Substitutions in a nanobody against a DUF2004 protein

The target is a DUF2004 domain-containing protein from Rhodovulum: METTAFGTIRLEDGQAMLPVGPGLLRPAGLDLLATVGDRAAMTAAAAFLDALPRHLETVRGHLLDGLDTEPARYAGLFPELACKSAVSADALWNSLALQSVWTDDTGTVTLDFAVDGAEQGPTLSAAFALDGTLKGLAVRP

The starting nanobody, numbered sequentially rather than by an antibody scheme, is: QLQLVESGGGLVQAGGSMRLSCAASRNISGLKTGWHRQAPGKQRELVAKIRFDGKAYADSVKGRFTISRDNTKNTVYLQMNSLKVEDTAVYYCAANDLRKMENYWGQGTQVTVSS

Modelled complex:
Amino acid sequence: METTAFGTIRLEDGQAMLPVGPGLLRPAGLDLLATVGDRAAMTAAAAFLDALPRHLETVRGHLLDGLDTEPARYAGLFPELACKSAVSADALWNSLALQSVWTDDTGTVTLDFAVDGAEQGPTLSAAFALDGTLKGLAVRP
Amino acid sequence: QLQLVESGGGLVQAGGSMRLSCAASRNISGLKTGWHRQAPGKQRELVAKIRFDGKAYADSVKGRFTISRDNTKNTVYLQMNSLKVEDTAVYYCAANDLRKMENYWGQGTQVTVSS
Repeated sequence: METTAFGTIRLEDGQAMLPVGPGLLRPAGLDLLATVGDRAAMTAAAAFLDALPRHLETVRGHLLDGLDTEPARYAGLFPELACKSAVSADALWNSLALQSVWTDDTGTVTLDFAVDGAEQGPTLSAAFALDGTLKGLAVRP
Repeated sequence: QLQLVESGGGLVQAGGSMRLSCAASRNISGLKTGWHRQAPGKQRELVAKIRFDGKAYADSVKGRFTISRDNTKNTVYLQMNSLKVEDTAVYYCAANDLRKMENYWGQGTQVTVSS
């Protein structure tokens, strides 16, 4: 798969490791199995990856808004929300690292985030359409 | 360490239905899980995968097979409907930790579809 941001990505069973690149400070898992064998879907996925910094800013904006309006939704991801310490929403966003990007048969591209350095624990999932429209955020245990 | 044990395979008539189960030895909620199959003399191929609520299927099984997961039972299911003779294979449960790129496989269960 050819991308501008990450170069040529060689998929094995629709999977690869995304290298460090625009919007990605650490390698992340990539699973495009739902799109393998569909050239239009693969082209759209490559374009999605080339726009990764824009998609991350979209996630940030929605998370910051959600932390302001519905903080209880995120308490499982951020234990700081349950304690008395003041922590900024930007600090909480900056504590997250993108772990994986994956597709399903509905045409959804999901970005999974976890607290940086955590090997286990909850995930923030951001579901996008291939055209870059954010469908929503969810905290997964 | 993660152990996966498949069950539910056997003999079924073409056009029939069968449900496979995969019991995991620990919590799988953060893992990509799924099913692969290997027919005699062929390479192993993906059948279906599930991560959280997202699902993907091989073209050959779309509309006939449904993957699901019960995280409270650490179990992944494959509902197979409208079975064809070409669905005859050993079916393997698989789990993948995308954070570490670690793969886990079950031992397989035989599915035989008779005409």

Every structure and outcome here comes from computation, not from measurement.

What do p.Lys55Ala and p.Arg99Ser do to the starting binder? Lys55, in CDR2, shares a backbone hydrogen bond with target Asp105. Arg99, in CDR3, rests on target Gln99 and hydrogen-bonds to target Ala118, Glu119 and Thr123. Predicted binding is reduced, and the starting design remains the incumbent. The mutant cannot be placed reliably, but serine is probably too short to replace arginine's contacts.

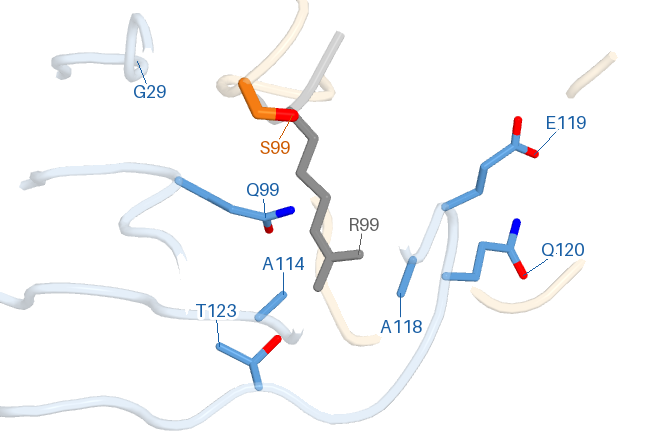
Binder p.Arg99Ser, old side chain gray and new orange, with target residues including Gln99, Glu119 and Thr123 in blue. Throughout, dashed lines are the polar contacts of just the one model drawn; some don't hold up in repeat predictions, and the text doesn't count them.

How does p.Gly30Asn fare with p.Lys100Thr? Binder Gly30, in CDR1, has no steady partner, while Lys100 forms a salt bridge with target Glu119. The pair is predicted to boost binding, making this mutant the incumbent. Asn30 only grazes target Gln120, Gly121 and Thr123, and Thr100 brushes target Met17. The benefit may be indirect: binder Leu98 now meets target Trp102, Met101 reaches target Gly29, and Lys49 bonds to the target's Thr103 backbone.

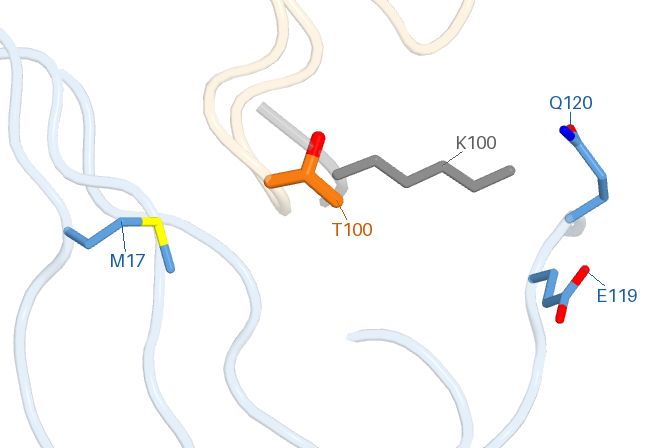
Binder p.Lys100Thr with target Met17, Glu119 and Gln120.

What follows from p.Tyr57Arg and p.Asn103His? The backbone of binder Tyr57 hydrogen-bonds to target Asp105, whereas Asn103 makes no lasting contact. Predicted binding is greatly reduced, so neither is kept. No dependable arrangement of the complex emerges, leaving the cause unclear.

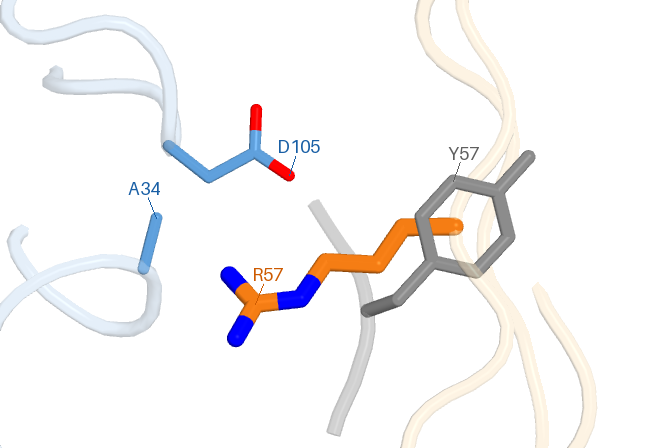
Binder p.Tyr57Arg with target Ala34 and Asp105.

What if p.Leu98Tyr accompanies p.Arg99Ser? Binder Leu98 lies against target Asp31, Ser100 and Trp102, and Arg99 against target Gln99. These substitutions are predicted to diminish binding and are dropped. Tyr98 touches target Gly29 and Ser100 and hydrogen-bonds to Asp31, but leaves Trp102. Ser99 scarcely reaches target Gln99 and Glu119. Lost packing may outweigh the new hydrogen bonds, including one from binder Arg51 to target Ser100.

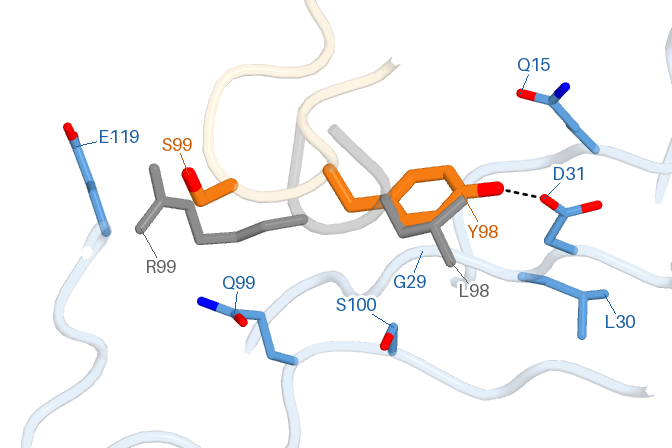
Binder p.Leu98Tyr and p.Arg99Ser with target Gly29, Asp31, Gln99 and Ser100.

Does adding a hydroxyl through p.Phe52Tyr matter? Binder Phe52 leans on target Arg140. Predicted binding is essentially unchanged, and the incumbent stays. Tyr52 keeps that contact and adds target Trp102, suggesting that the ring common to both residues does the useful work.

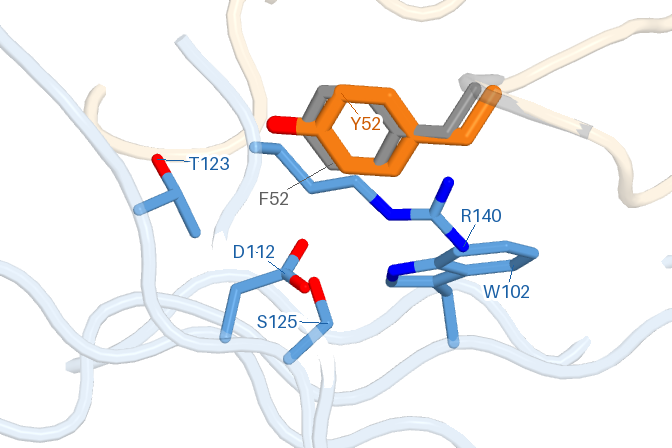
Binder p.Phe52Tyr with target Trp102, Thr123 and Arg140.

What about p.Phe52Ile with p.Arg99Tyr? The binder's phenylalanine contacts target Arg140, and its arginine target Gln99. The combination is predicted to diminish binding sharply and is set aside. Its placement is uncertain. Branched isoleucine may cover the target's arginine less well than a flat ring, or tyrosine may fit poorly in CDR3.

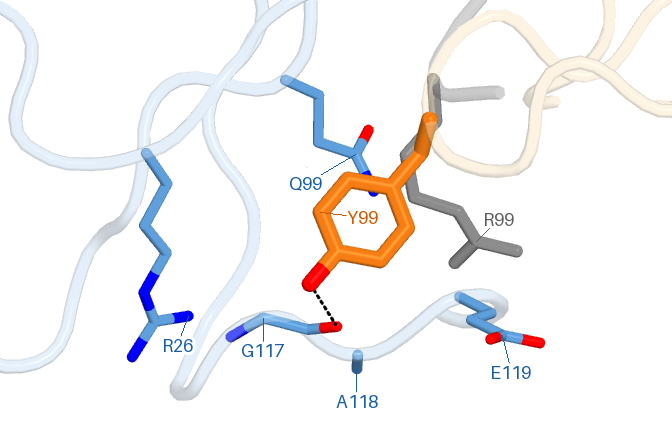
Binder p.Arg99Tyr with target Arg26, Gln99 and Glu119.

How does the binder respond to p.Thr100Lys and p.Met101Leu? Thr100 skims target Met17, while Met101 sits against target Gln15, Met17 and Gly29. Predicted binding is reduced, and the incumbent holds. Lys100 finds no steady partner, and Leu101 contacts target Ala16 and Met17. Restoring lysine without its former salt bridge may be the cost, though the two substitutions are not tested separately.

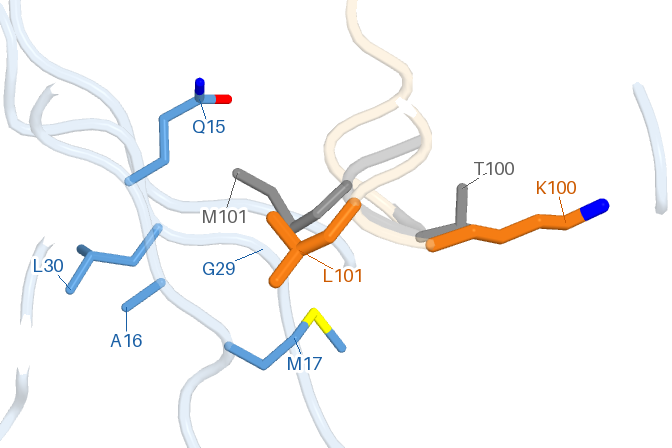
Binder p.Met101Leu and p.Thr100Lys with target Gln15, Ala16, Met17 and Gly29.

What is the effect of p.Asp53Gly? Binder Asp53, in CDR2, forms a salt bridge with target Arg140. This substitution alone is predicted to diminish binding greatly, so aspartate stays. The modelled complex is unreliable, but glycine removes the negative charge and may also loosen the loop, either of which could explain the loss.

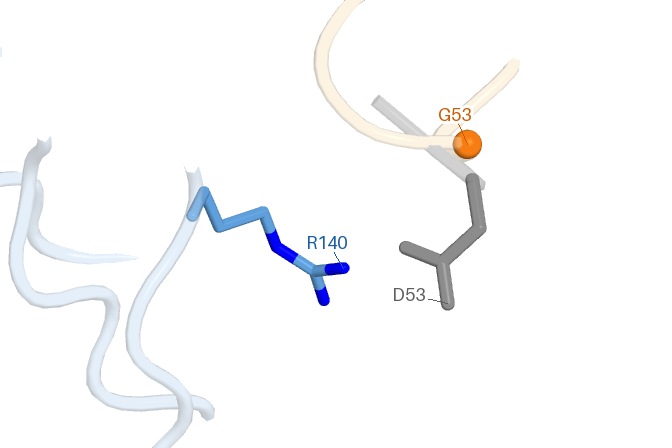
Binder p.Asp53Gly with target Arg140.

What happens with p.Arg51Lys and p.Asp53Glu? Binder Arg51 lies on target Trp102 and pairs with target Asp112, while Asp53 pairs with target Arg140. Predicted binding is about the same, and the mutant is not adopted. Lys51 and Glu53 reproduce those contacts, although binder Lys32 loses its bond to target Gln15 and Met101 leaves target Gly29. Charge seems to matter more here than exact shape.

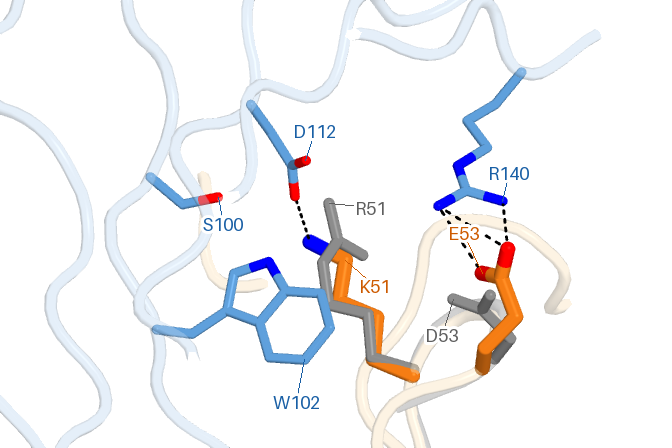
Binder p.Arg51Lys and p.Asp53Glu with target Trp102, Asp112 and Arg140.

Where do p.Lys55Asp and p.Ala56Gln lead? Binder Lys55 bonds backbone to backbone with target Asp105, and Ala56 touches target Ala34. Predicted binding is strongly reduced, and both are discarded. There is no trustworthy structure to inspect, but a new carboxylate near target Asp105 could be repelled.

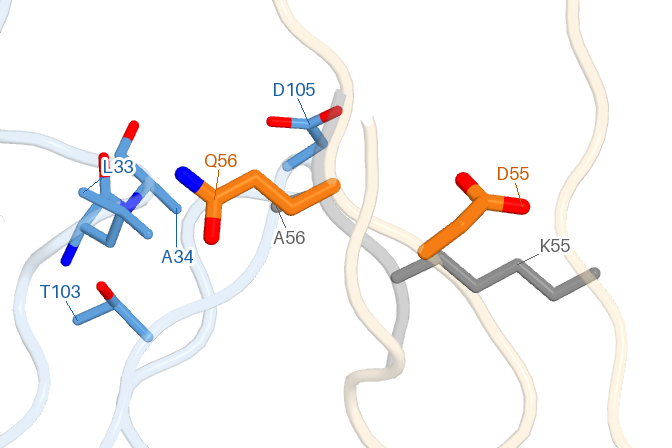
Binder p.Ala56Gln and p.Lys55Asp, laid onto the earlier design's pose, with target Leu33, Ala34 and Asp105.

How do p.Arg51Ser and p.Leu98Val compare with the incumbent? Both original binder residues contact target Trp102. Arg51 also pairs with target Asp112, and Leu98 covers target Asp31 and Ser100. The pair is predicted to diminish binding severely and goes no further. Its contacts cannot be assigned, but the shorter side chains probably forfeit the salt bridge and some packing around the tryptophan.

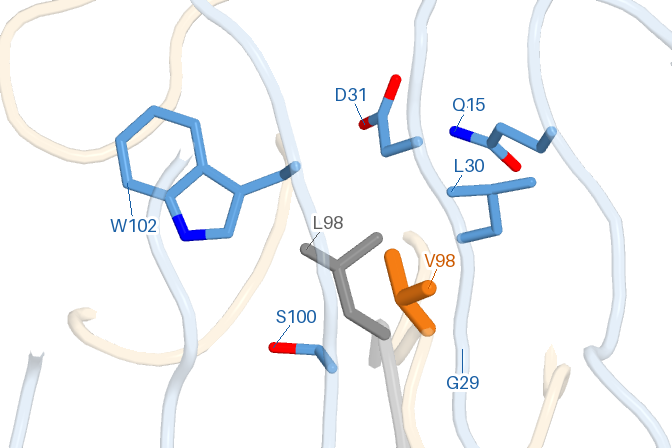
Binder p.Leu98Val with target Asp31, Ser100 and Trp102.

What do two tyrosines, p.Arg51Tyr and p.Met101Tyr, bring? Binder Arg51 engages target Trp102 and Asp112, and Met101 target Gln15, Met17 and Gly29. Predicted binding is much reduced, leaving the incumbent in place. Tyr51 retains the tryptophan contact but has no charge for the salt bridge. Tyr101 touches target Met17 and bonds to the target's Pro27 backbone. Binder Lys49 and Tyr57 lose hydrogen bonds and Leu98 leaves target Trp102, so a shifted fit may compound the missing charge.

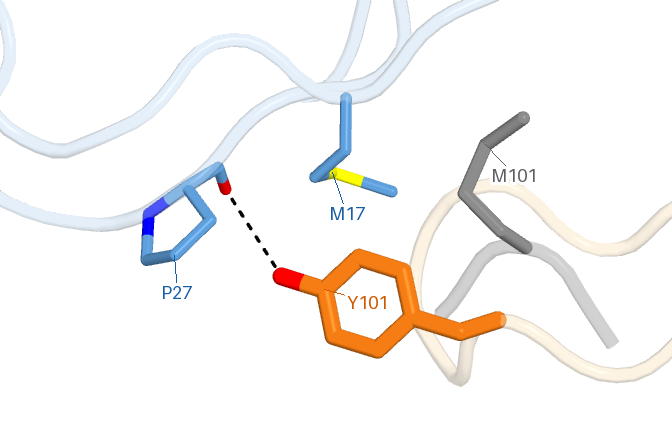
Binder p.Met101Tyr, with the old binder laid onto the new pose, beside target Met17 and Pro27.

What if p.Arg51Lys is paired with p.Ala56Tyr? Binder Arg51 contacts target Trp102 and Asp112, and Ala56 target Ala34. Predicted binding is improved, and this mutant becomes the incumbent. Lys51 preserves both contacts, while Tyr56 spreads across target Leu33, Ala34 and Asp105. That broader packing is a plausible source of the gain, which comes despite binder Lys49 losing its links to target Asp31 and Thr103, and Lys32 its bond to target Gln15.

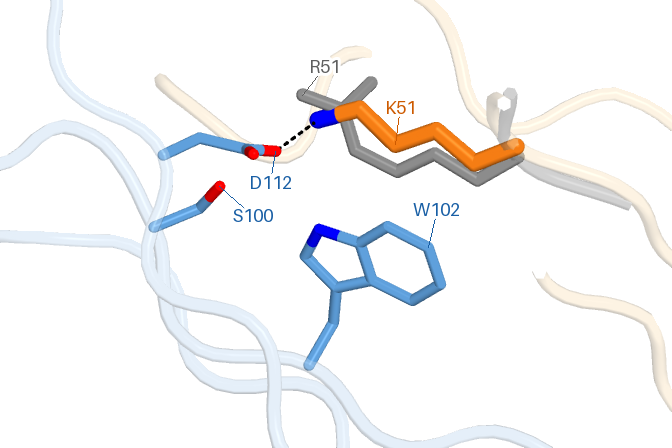
Binder p.Arg51Lys with target Ser100, Trp102 and Asp112.

How does p.Met101Leu behave alongside p.Asn103Thr? Binder Met101 now touches target Gln15, Met17, Gly29 and Leu30, while Asn103 has no stable partner. Together they are predicted to boost binding, and both carry forward. Leu101 settles against target Gln15, Ala16 and Met17, and the binder's new Thr103 makes no steady contact. These contacts do not clearly explain the gain, but the result suggests that leucine was not the main problem when paired with p.Thr100Lys.

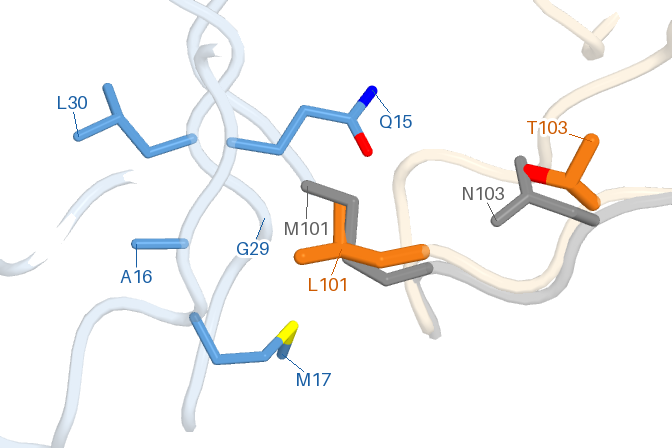
Binder p.Met101Leu and p.Asn103Thr with target Gln15, Ala16 and Met17.

What does p.Lys32Trp do in CDR1? Binder Lys32 forms a salt bridge with target Asp31 and a hydrogen bond to the target's Thr103 backbone. Predicted binding is improved, and tryptophan joins the incumbent. Trp32 hydrogen-bonds to target Asp31 and presses against both it and Trp102. Binder Lys49 regains its salt bridge to that aspartate and Leu98 adds target Gln15 and Gly29, though framework Leu46 leaves target Leu33. The indole probably helps by combining a hydrogen-bond donor with a broad surface.

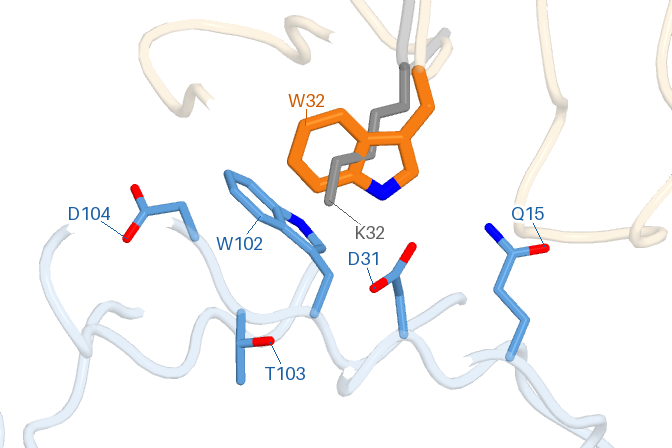
Binder p.Lys32Trp with target Asp31, Trp102 and Thr103.

What comes of p.Arg99Asn? Binder Arg99 lies along target Gln99 and bonds to the target's Glu119 backbone. Predicted binding holds about level, so arginine stays. Asn99 both touches and hydrogen-bonds to target Gln99, which may make up for its shorter reach.

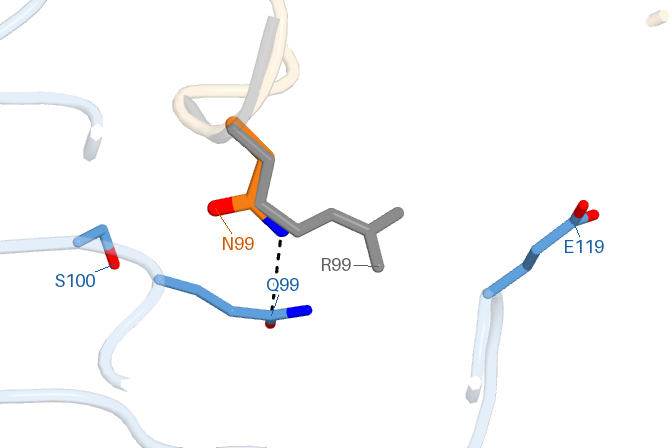
Binder p.Arg99Asn with target Gln99, Ser100 and Glu119.

The best design carries p.Gly30Asn, p.Lys32Trp, p.Arg51Lys, p.Ala56Tyr, p.Lys100Thr, p.Met101Leu and p.Asn103Thr. Its interface is modelled with confidence, and its predicted binding is greatly improved over the start. Its sequence is: QLQLVESGGGLVQAGGSMRLSCAASRNISNLWTGWHRQAPGKQRELVAKIKFDGKYYADSVKGRFTISRDNTKNTVYLQMNSLKVEDTAVYYCAANDLRTLETYWGQGTQVTVSS

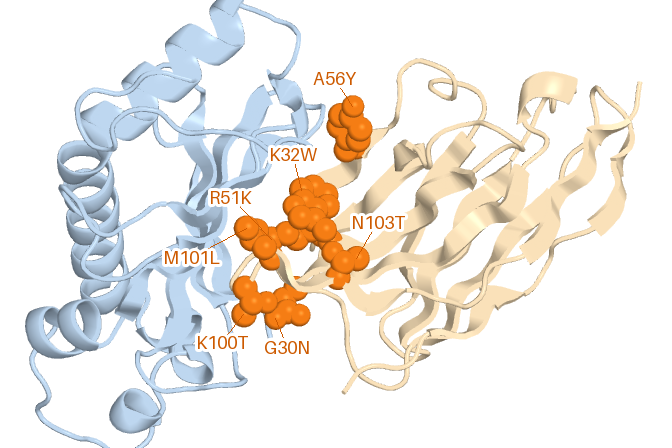
The final complex, target pale blue and binder pale orange, with side chains that differ from the start as orange spheres.

Against this target, the predictions favor complementary charges in CDR2: lysine or arginine at binder position 51 for target Asp112, and aspartate or glutamate at 53 for target Arg140. Between them, position 52 suits phenylalanine or tyrosine. Tyrosine at 56 covers target Leu33, Ala34 and Asp105, while the backbones of binder residues 55 and 57 bond to that aspartate.

They also favor packing around target Trp102 and Asp31, supplied by binder Trp32 and Leu98, with Lys49 answering the aspartate's charge. Elsewhere in CDR3, position 99 accepts arginine or asparagine against target Gln99, threonine appears preferable to lysine at 100, and leucine at 101 suits the target strand from Gln15 to Met17.

The predictions most directly disfavor glycine in place of the acid at binder position 53. They also disfavor mutants with an uncharged residue at 51, isoleucine at 52, alanine or aspartate at 55, arginine at 57, valine or tyrosine at 98, or serine or tyrosine at 99. Each of these comes with a second substitution, so its own share of the predicted loss is uncertain.